Designing an antibody Fv against a Burkholderiales rhodanese-related sulfurtransferase protein

Target sequence: MSTQDILSAATQRAVDAQLPYRGAVTPAEALALLEGDSRIKLVDVRTRAERDWVGVVQIAPAQHLAVQWNLYPEGKPNPQFLEQLREVTNPDDVLLFLCRSGVRSKHAAKLATEHGYTHCFDILEGFEGNKDAAGHRKTVEGWCKAGLPWVGA

Starting Fv, with VH and VL each numbered sequentially from its first residue: VH: EVQLVESGGGLVQPGGSLRLSCAASGFTDEKYYDHWVRQAPGKGLEWVAYIFPGEKYKSYADSVKGRFTISADTSKNTAYLQMNSLRAEDTAVYYCARRVGPTYSGGTLKLDRGFDYWGQGTLVTVSS VL: DIQMTQSPSSLSASVGDRVTITCRASQSIVDDVAWYQQKPGKAPKLLIYSADQLKSGVPSRFSGSRSGTDFTLTISSLQPEDFATYYCQQSFFFPTTFGQGTKVEIK

Here is the predicted structure of the unmutated complex.
């Protein structure tokens, strides 16, 4: 799929589901976009602990941003999320938000859009995805399940 | 009636400085990007800088980074462009323009609506 | 930076003609293209945004479309007041960039 096809499909998902942000991409689509244009950035909104102990995506460092949606260890919302996002991004940047299973990234994309960001995309399924029936992650969906580049802790 | 009015243009020597102003009136929404766009004589349009007031965010074209500074005074509904270390290639008409940020209209999210308001421009000439 | 290549650079047409101006983006930008009209000595005026959305108050003879990375402004029946230079602009990738312009002259 070309970059145009991916972006068009991602935008159509937002129209079809009336999403409060520009679009939604699968993990494989997100990687293809990041490889196709160095200006596209991934924002990992997981906690520092998740990055340190579970692992991170392996993409070009200049495209790899991290801004916690929740704080560790309390698990509270990060009241500085938007200010911290502004420190590392421009409102016109094309941003792909990633979390563990696709929930926090939707909230982050929505909040950024409400505050002037025009090109926010959610990465569906997240880094690890949801648990299977046995309680394991990385087995049914997500960046890791898709076999995309990542490094563990 | 909505209006943008630029001021502060003029003749300046290379290495000099000017400060441009863009005064806005008649606007009721606070979620605008304030842009500067320039047009050299006989040439096309070139984006220069923007500021997103209230969100404290600024950005610049590579050709002006380090020399130009954009700012805004929301109490006066005015944006400014401080131009330092001016060069001959900075000679242009400078327009201010506004772009509406993301909004809902009829239950649908509208993300990019173009530069829907422009001032009439102010001429900057950089010449010995 | 995204390059927006307009064609033609200029054209001559008669009142009543269908005029088509194209803009090609150097890479995918979805539908984040605006079209502007500029008359001599005046500021640009927005006609079309999001590739095909007509700005309120702009005559319905103006329309926009997209095919892949090719964007088109069409004037269905040219009027005397449409004599101007037209610019496309992309706003998907930073920095926003303009085409070089198309001058429309009346024969």
């Amino acid at each position: 799929m070309s970059t145009q096809d991916i972006l068009s499909a991602a935008t159509q998902r937002a129209v079809d589901a009336q999403l409060p942000y520009r679009g939604a991409v699968t993990p494989a689509e997100a990687l293809a976009l990041l490889e196709g244009d160095s200006r596209i950035k991934l924002v990992d909104v997981r906690t520092r602990a998740e990055r340190d102990w579970v692992g991170v995506v392996q993409i070009a460092p200049a495209q790899h941003l991290a801004v916690q949606w929740n704080l560790y260890p309390e698990g509270k919302p990060n009241p500085q999320f938007l200010e911290q996002l502004r420190e590392v991004t421009n409102p016109d940047d094309v941003l792909l938000f990633l979390c563990r299973s696709g929930v926090r990234s939707k909230h982050a994309a929505k909040l950024a859009t409400e505050h002037g960001y025009t090109h926010c995309f959610d990465i569906l399924e997240g880094f690890e995805g949801n648990k299977d029936a046995a309680g394991h992650r990385k087995t049914v969906e997500g960046w890791c399940k898709a076999g995309l580049p990542w490094v563990g802790a | 009636e909505v209006q943008l009015v630029e001021s502060g243009g003029g003749l300046v020597q290379p290495g000099g400085s000017l400060r441009l102003s863009c005064a806005a009136s008649g606007f009721t929404d606070e979620k605008y990007y304030d842009h500067w766009v320039r047009q050299a004589p006989g040439k096309g349009l070139e984006w220069v800088a923007y500021i997103f007031p209230g969100e404290k965010y600024k950005s610049y074209a590579d050709s002006v980074k380090g020399r130009f500074t954009i700012s805004a005074d929301t109490s006066k509904n005015t944006a400014y462009l401080q131009m330092n270390s001016l060069r001959a290639e900075d000679t242009a008409v400078y327009y201010c323009a506004r772009r509406v940020g993301p909004t809902y209209s009829g239950g649908t999210l509208k993300l990019d609506r173009g530069f829907d308001y422009w001032g009439q421009g102010t001429l900057v000439t950089v010449s010995s | 930076d995204i390059q927006m290549t307009q064609s033609p650079s200029s054209l001559s047409a008669s009142v009543g003609d269908r005029v088509t101006i194209t803009c090609r983006a150097s890479q995918s930008i979805v539908d984040d293209v605006a079209w502007y009209q500029q008359k001599p000595g005046k500021a640009p005026k927005l006609l079309i945004y999001s590739a095909d959305q007509l700005k309120s108050g702009v005559p319905s003879r103006f329309s926009g479309s997209r095919s892949g990375t090719d964007f088109t402004l069409t004037i269905s029946s040219l009027q005397p007041e449409d004599f101007a230079t037209y610019y496309c602009q992309q706003s998907f990738f930073f920095p926003t960039t303009f085409g070089q312009g198309t001058k429309v002259e009346i024969k």

All the structures and binding effects described here come from computation, and none has been measured.

1. Is VH S59→G worth making? S59, in CDR-H2, only grazes target N90. Probably not; binding is predicted to fall sharply. The glycine variant cannot be placed on the target with any confidence. So light a contact does not explain so large a loss. Glycine lets the backbone move more freely, so one possibility is that it unsettles this part of the binder.

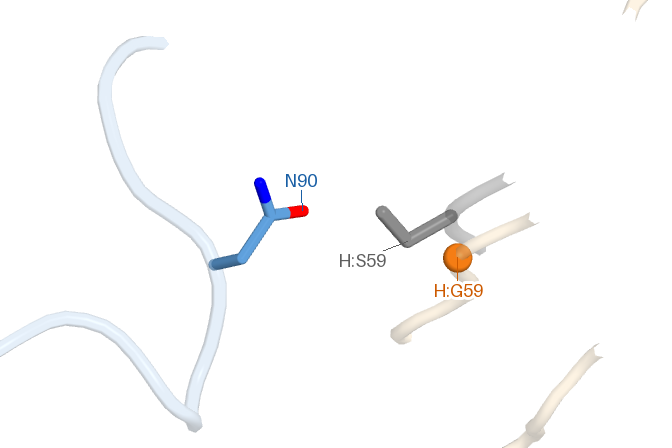
VH S59→G beside target N90, with the old side chain in gray, the new one in orange and target residues in blue. The close-ups each come from a single predicted structure, whose polar contacts are dashed; the text counts only contacts that most of the models share.

2. Would VH Y104→E make the binder better? Y104 lies in CDR-H3 and brushes against target P20. Probably not; it looks much worse, and no reliable binding position emerges. The original contact is too faint to account for this, though a negative charge may be a poor substitute for an aromatic ring next to a nonpolar proline.

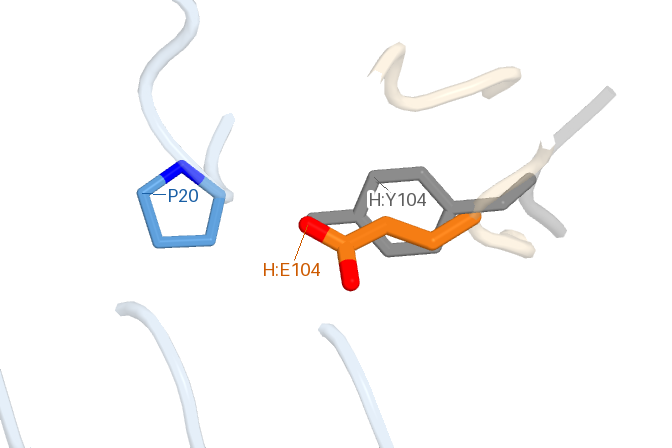
VH Y104→E, shown with target P20.

3. Would one expect the VL F93→K variant to bind less well than the best design so far? F93, in CDR-L3, rests against target D37, R39, I40 and V94. Yes, far weaker binding is expected, and the modelled complex becomes uncertain. Lysine might seem a good partner for target D37, but it also brings a positive charge toward R39 and gives up the broad, greasy face that lay on I40 and V94. Losing that packing probably outweighs any attraction to the aspartate.

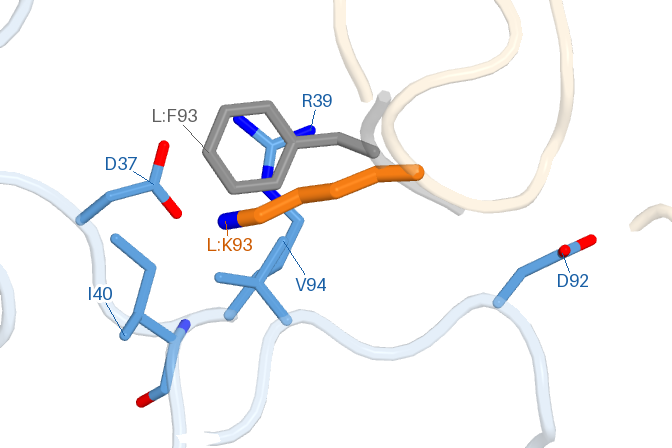
VL F93→K, laid onto the earlier design's pose, with target D37, R39, I40, D92 and V94.

4. How should a variant with VH G107→D and VH L109→Y rank against the best design so far? Both sit in CDR-H3, where G107 skims target Q18 and L109 nestles against target P20, Y21 and T113. Below it, in predicted binding. D107 only grazes target P20, while Y109 packs against Y21 and R22 and makes a backbone-to-backbone hydrogen bond with L19, leaving the leucine's contacts with P20 and T113 behind. Farther away, VH Y33 trades target P91 for T118 and VL R66 reaches target Q4, but VL F92 and F93 lose target F121 and I40, respectively. The larger ring or the loss of a flexible glycine may shift the fit; this trial cannot tell them apart.

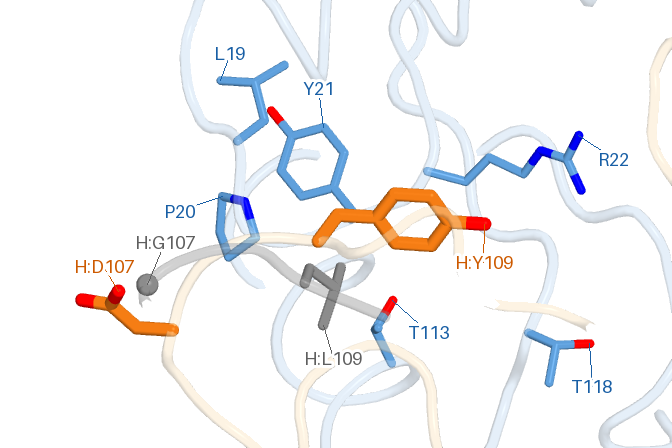
VH G107→D and L109→Y, with target L19, P20, Y21, R22, T113 and T118.

5. Does VH F52→S together with VH E55→D improve recognition of the target? In CDR-H2, F52 lies against target H115 and G116, and E55 touches target H115 and forms a salt bridge with R86. No, recognition is predicted to worsen greatly, with no dependable arrangement of the complex. Serine removes most of a hydrophobic side chain, and aspartate keeps the charge but may be too short to reach the arginine. Either change, or both, could be responsible.

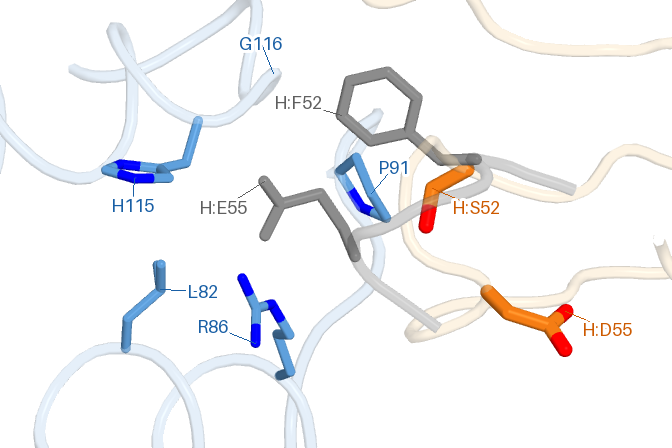
VH F52→S and E55→D, laid onto the earlier design's pose, with target L82, R86, P91, H115 and G116.

6. Does VH K31→I weaken or strengthen binding? K31, in CDR-H1, has no lasting contact with the target. It is predicted to strengthen binding. I31 now packs against target H115, at the end of a helix. A compact hydrophobic side chain probably settles on the histidine ring more readily than a mobile, charged lysine that prefers water. The mutation is carried forward, and this variant becomes the best design so far.

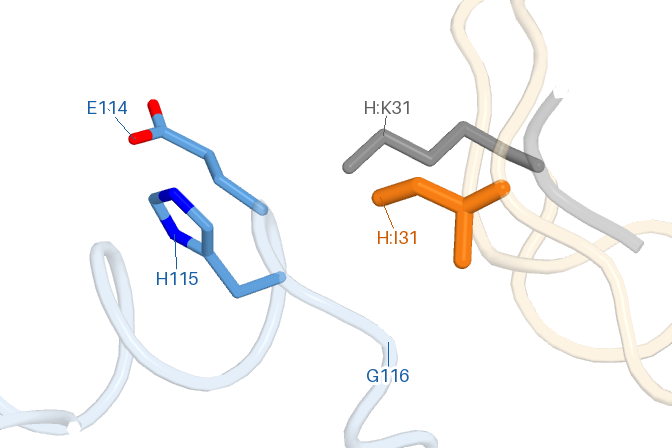
VH K31→I, with target E114, H115 and G116.

7. Is there anything to gain from VL S93 in place of phenylalanine, the mutation F93→S? The ring spans target D37, R39, I40 and V94. Probably not; a steep drop in binding is predicted, and the variant finds no convincing position on the target. Serine carries no charge, so repulsion from target R39 cannot be the whole story at this site. What serine and lysine share is the lack of a large nonpolar face, which this patch appears to need.

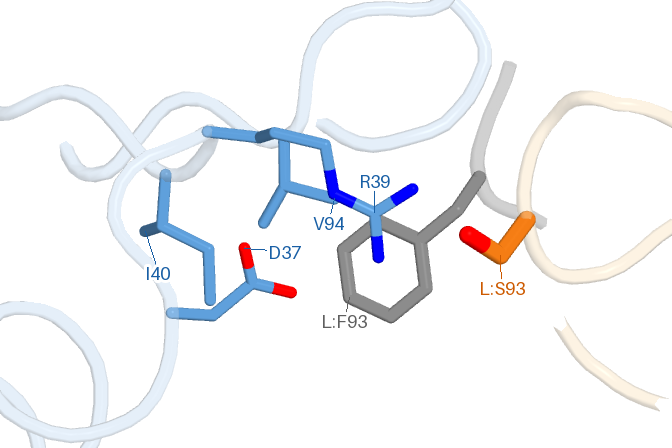
VL F93→S, with target D37, R39, I40 and V94.

8. Would VL F93→K combined with VL F94→Y make the binder better? F93 covers the target patch around R39 and V94, and its neighbour F94 leans on target D92. Probably not; it looks far worse, and the way the two proteins meet is again uncertain. A tyrosine hydroxyl could in principle hydrogen-bond to the aspartate, but there is no sign of a rescue. F93→K alone was enough for a large predicted loss in trial 3, so little can be learned here about F94→Y.

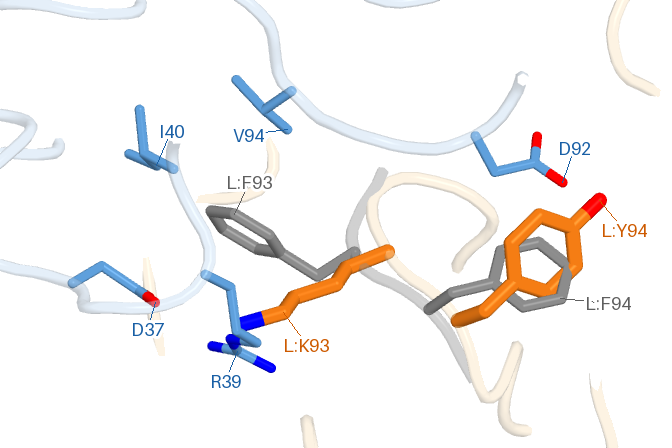
VL F93→K and F94→Y, laid onto the earlier design's pose, with target D37, R39, I40, D92 and V94.

9. Should one anticipate weaker binding from VH Y33→I with VL F94→M? Y33, in CDR-H1, packs against target P91 and hydrogen-bonds to the backbone of target G116, while F94 contacts target D92. Yes, much weaker binding is anticipated. M94 still reaches D92, but I33 makes no consistent contact. VH P102 also loses target T113, and VL S91 loses its backbone hydrogen bond to target H119. Since isoleucine has neither the reach nor the hydroxyl of tyrosine, position 33 is the likelier cause, although the two mutations are not separated here.

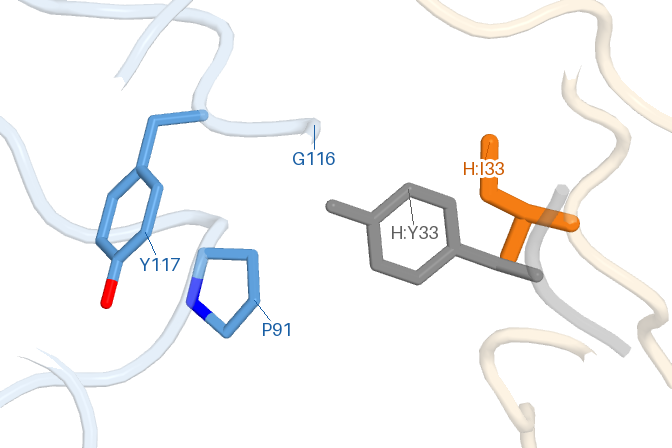
VH Y33→I, with target P91, G116 and Y117.

10. Where should a variant with VH R113→F and VL S91→F rank against the best design so far? R113, in CDR-H3, makes no steady contact, and S91, in CDR-L3, has a backbone hydrogen bond to target H119. Above it, by prediction. F113 packs against target R22, T118 and H119, whereas F91 only brushes H119. VH Y104 now lies against target P20 and E114 and hydrogen-bonds to the P20 backbone. In exchange, VH Y33 leaves target P91, VH L111 leaves target R22, and a salt bridge from VH R99 to target D92 is lost. An aromatic ring plausibly suits the flat faces of arginine and histidine better than another positive charge, but neither mutation can be credited alone. Both are carried forward.

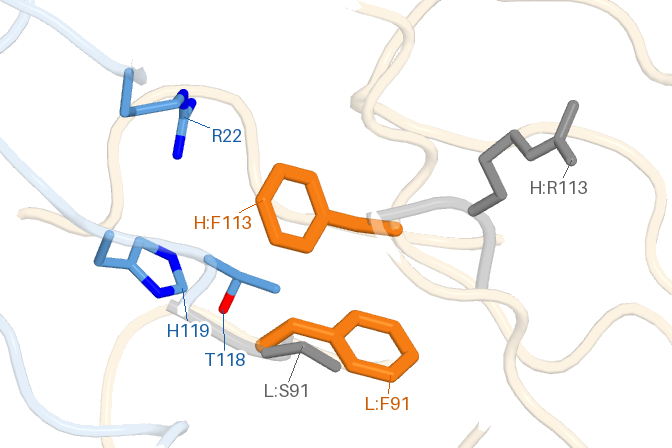
VH R113→F and VL S91→F, with target R22, T118 and H119.

11. Does VH F52→L confer better recognition of the target? In the best design so far, F52 sits against target P91 and G116. No; predicted recognition is about the same. L52 keeps the contact with P91 but not G116, and VH E55 picks up target H115. This suggests that a sizeable hydrophobic side chain is enough here and need not be aromatic. With no gain, F52 stays.

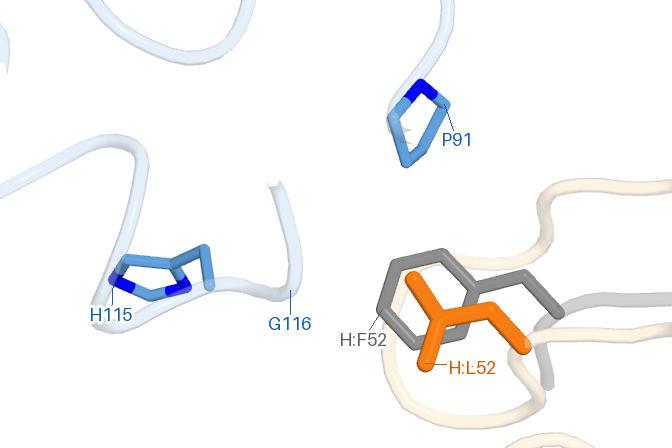
VH F52→L, with target P91, H115 and G116.

12. Does VH L109→F strengthen or weaken binding? L109 is tucked against target P20, Y21 and T113. It weakens predicted binding by a wide margin. F109 holds on to P20 and reaches E114, but lets go of Y21 and T113. VH Y104 loses both its hydrogen bond to target P20 and its contact with E114, and VH L111 moves from target T118 to R22. Tyrosine at 109 also lost T113 in trial 4, so a rigid ring probably fits this spot less well than leucine and disturbs the loop around it.

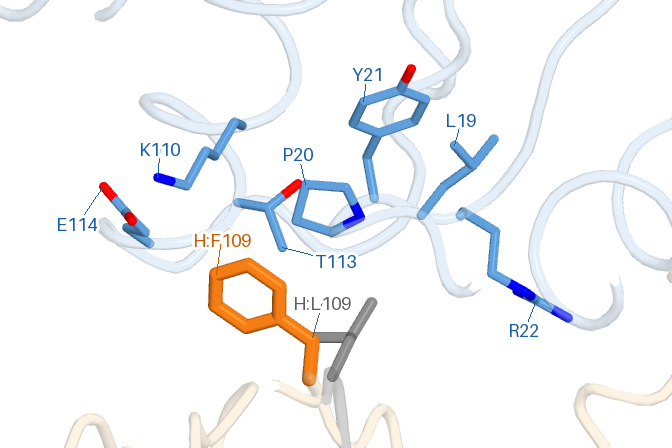
VH L109→F, with target L19, P20, Y21, R22, K110, T113 and E114.

13. Is VL D32→Y worth making? D32, in CDR-L1, forms a salt bridge with target R22 and a hydrogen bond with target H119. Not for binding; little change is expected. Y32 packs against both residues and hydrogen-bonds to the backbone of target T118. VL F91 and F92 gain backbone hydrogen bonds to target H119, while VH F113 loses that histidine and VL S28 loses target T3. The new interactions seem roughly to repay the lost ones, including the salt bridge. D32 is kept.

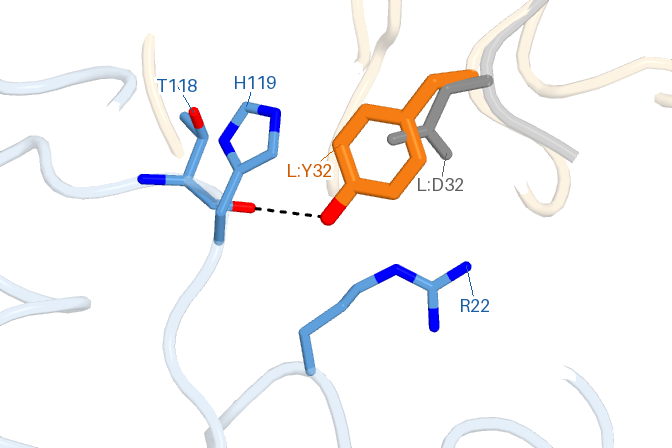
VL D32→Y, with target R22, T118 and H119.

14. Would VL V30→I make the binder better? V30, in CDR-L1, rests on L7 and T11 of the target's first helix. Probably, yes; improved binding is predicted. I30 touches the same residues, and VL D32 adds packing against target H119. The extra carbon may fill the space against the helix more snugly while preserving valine's branched shape, although the contacts alone do not establish this. The mutation is carried forward.

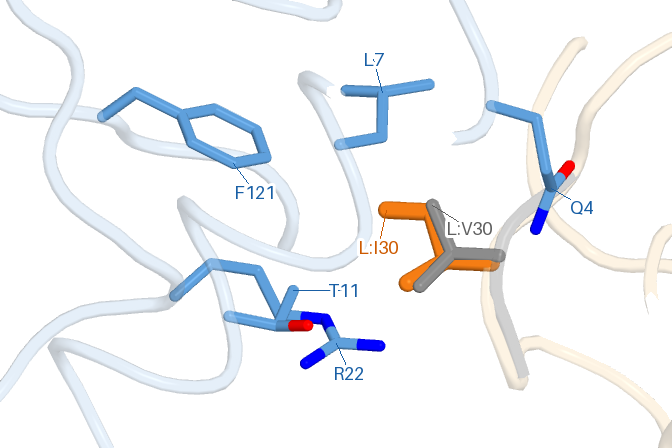
VL V30→I, with target Q4, L7, T11, R22 and F121.

15. Would one expect VH Y33→L to bind less well than the best design so far? Y33 lies against target G116 and hydrogen-bonds to its backbone. Yes, far weaker binding is expected. L33 touches target P91 instead, and the hydrogen bond is gone. VH F52 and P102 both lose target G116, and P102 also loses T118, although VH F113 gains that threonine. Made alone, this mutation supports the suspicion from trial 9: tyrosine probably anchors this target loop in a way that leucine and isoleucine cannot. Y33 stays.

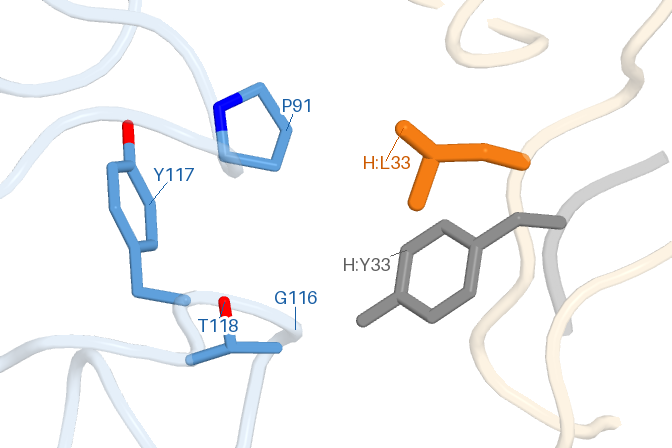
VH Y33→L, with target P91, G116, Y117 and T118.

The best design overall is the one from trial 14, carrying VH K31→I and R113→F with VL V30→I and S91→F. It is predicted to bind far better than the starting Fv, and its interface is modelled with confidence.

Final sequence: VH: EVQLVESGGGLVQPGGSLRLSCAASGFTDEIYYDHWVRQAPGKGLEWVAYIFPGEKYKSYADSVKGRFTISADTSKNTAYLQMNSLRAEDTAVYYCARRVGPTYSGGTLKLDFGFDYWGQGTLVTVSS VL: DIQMTQSPSSLSASVGDRVTITCRASQSIIDDVAWYQQKPGKAPKLLIYSADQLKSGVPSRFSGSRSGTDFTLTISSLQPEDFATYYCQQFFFFPTTFGQGTKVEIK

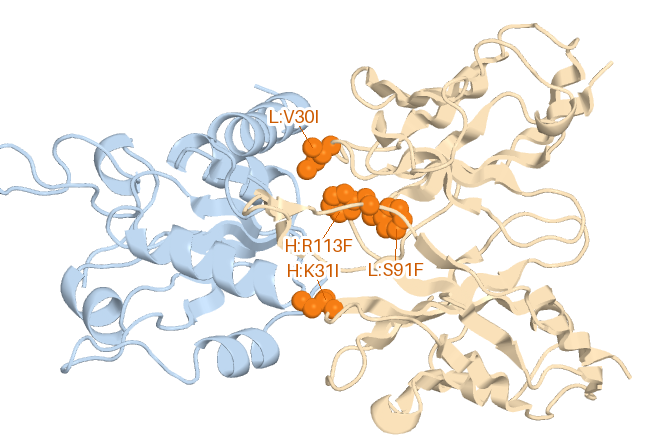
The whole final complex, with the target in pale blue, the binder in pale orange and the side chains that differ from the start as orange spheres.

For this target, the predictions favor keeping a tyrosine at VH 33 to hydrogen-bond with the backbone of target G116, a leucine at VH 109 against target P20, Y21 and T113, and a phenylalanine at VL 93 over target D37, R39 and V94. They also favor added hydrophobic packing: isoleucine at VH 31 on target H115, isoleucine at VL 30 on target L7 and T11, and phenylalanine at VH 113 beside target R22 and H119, the last tested only alongside VL F91. There is some latitude at VH 52, which accepts phenylalanine or leucine, and at VL 32, where aspartate and tyrosine offer comparable ways to engage target R22 and H119.

The predictions argue against lysine or serine at VL 93, aliphatic replacements at VH 33, aromatic rings at VH 109, and shortening VH F52 and E55 together to serine and aspartate, which puts the salt bridge to target R86 at risk. They also disfavor glycine at VH 59 and glutamate at VH 104, so a residue that hardly touches the target is not necessarily free to change.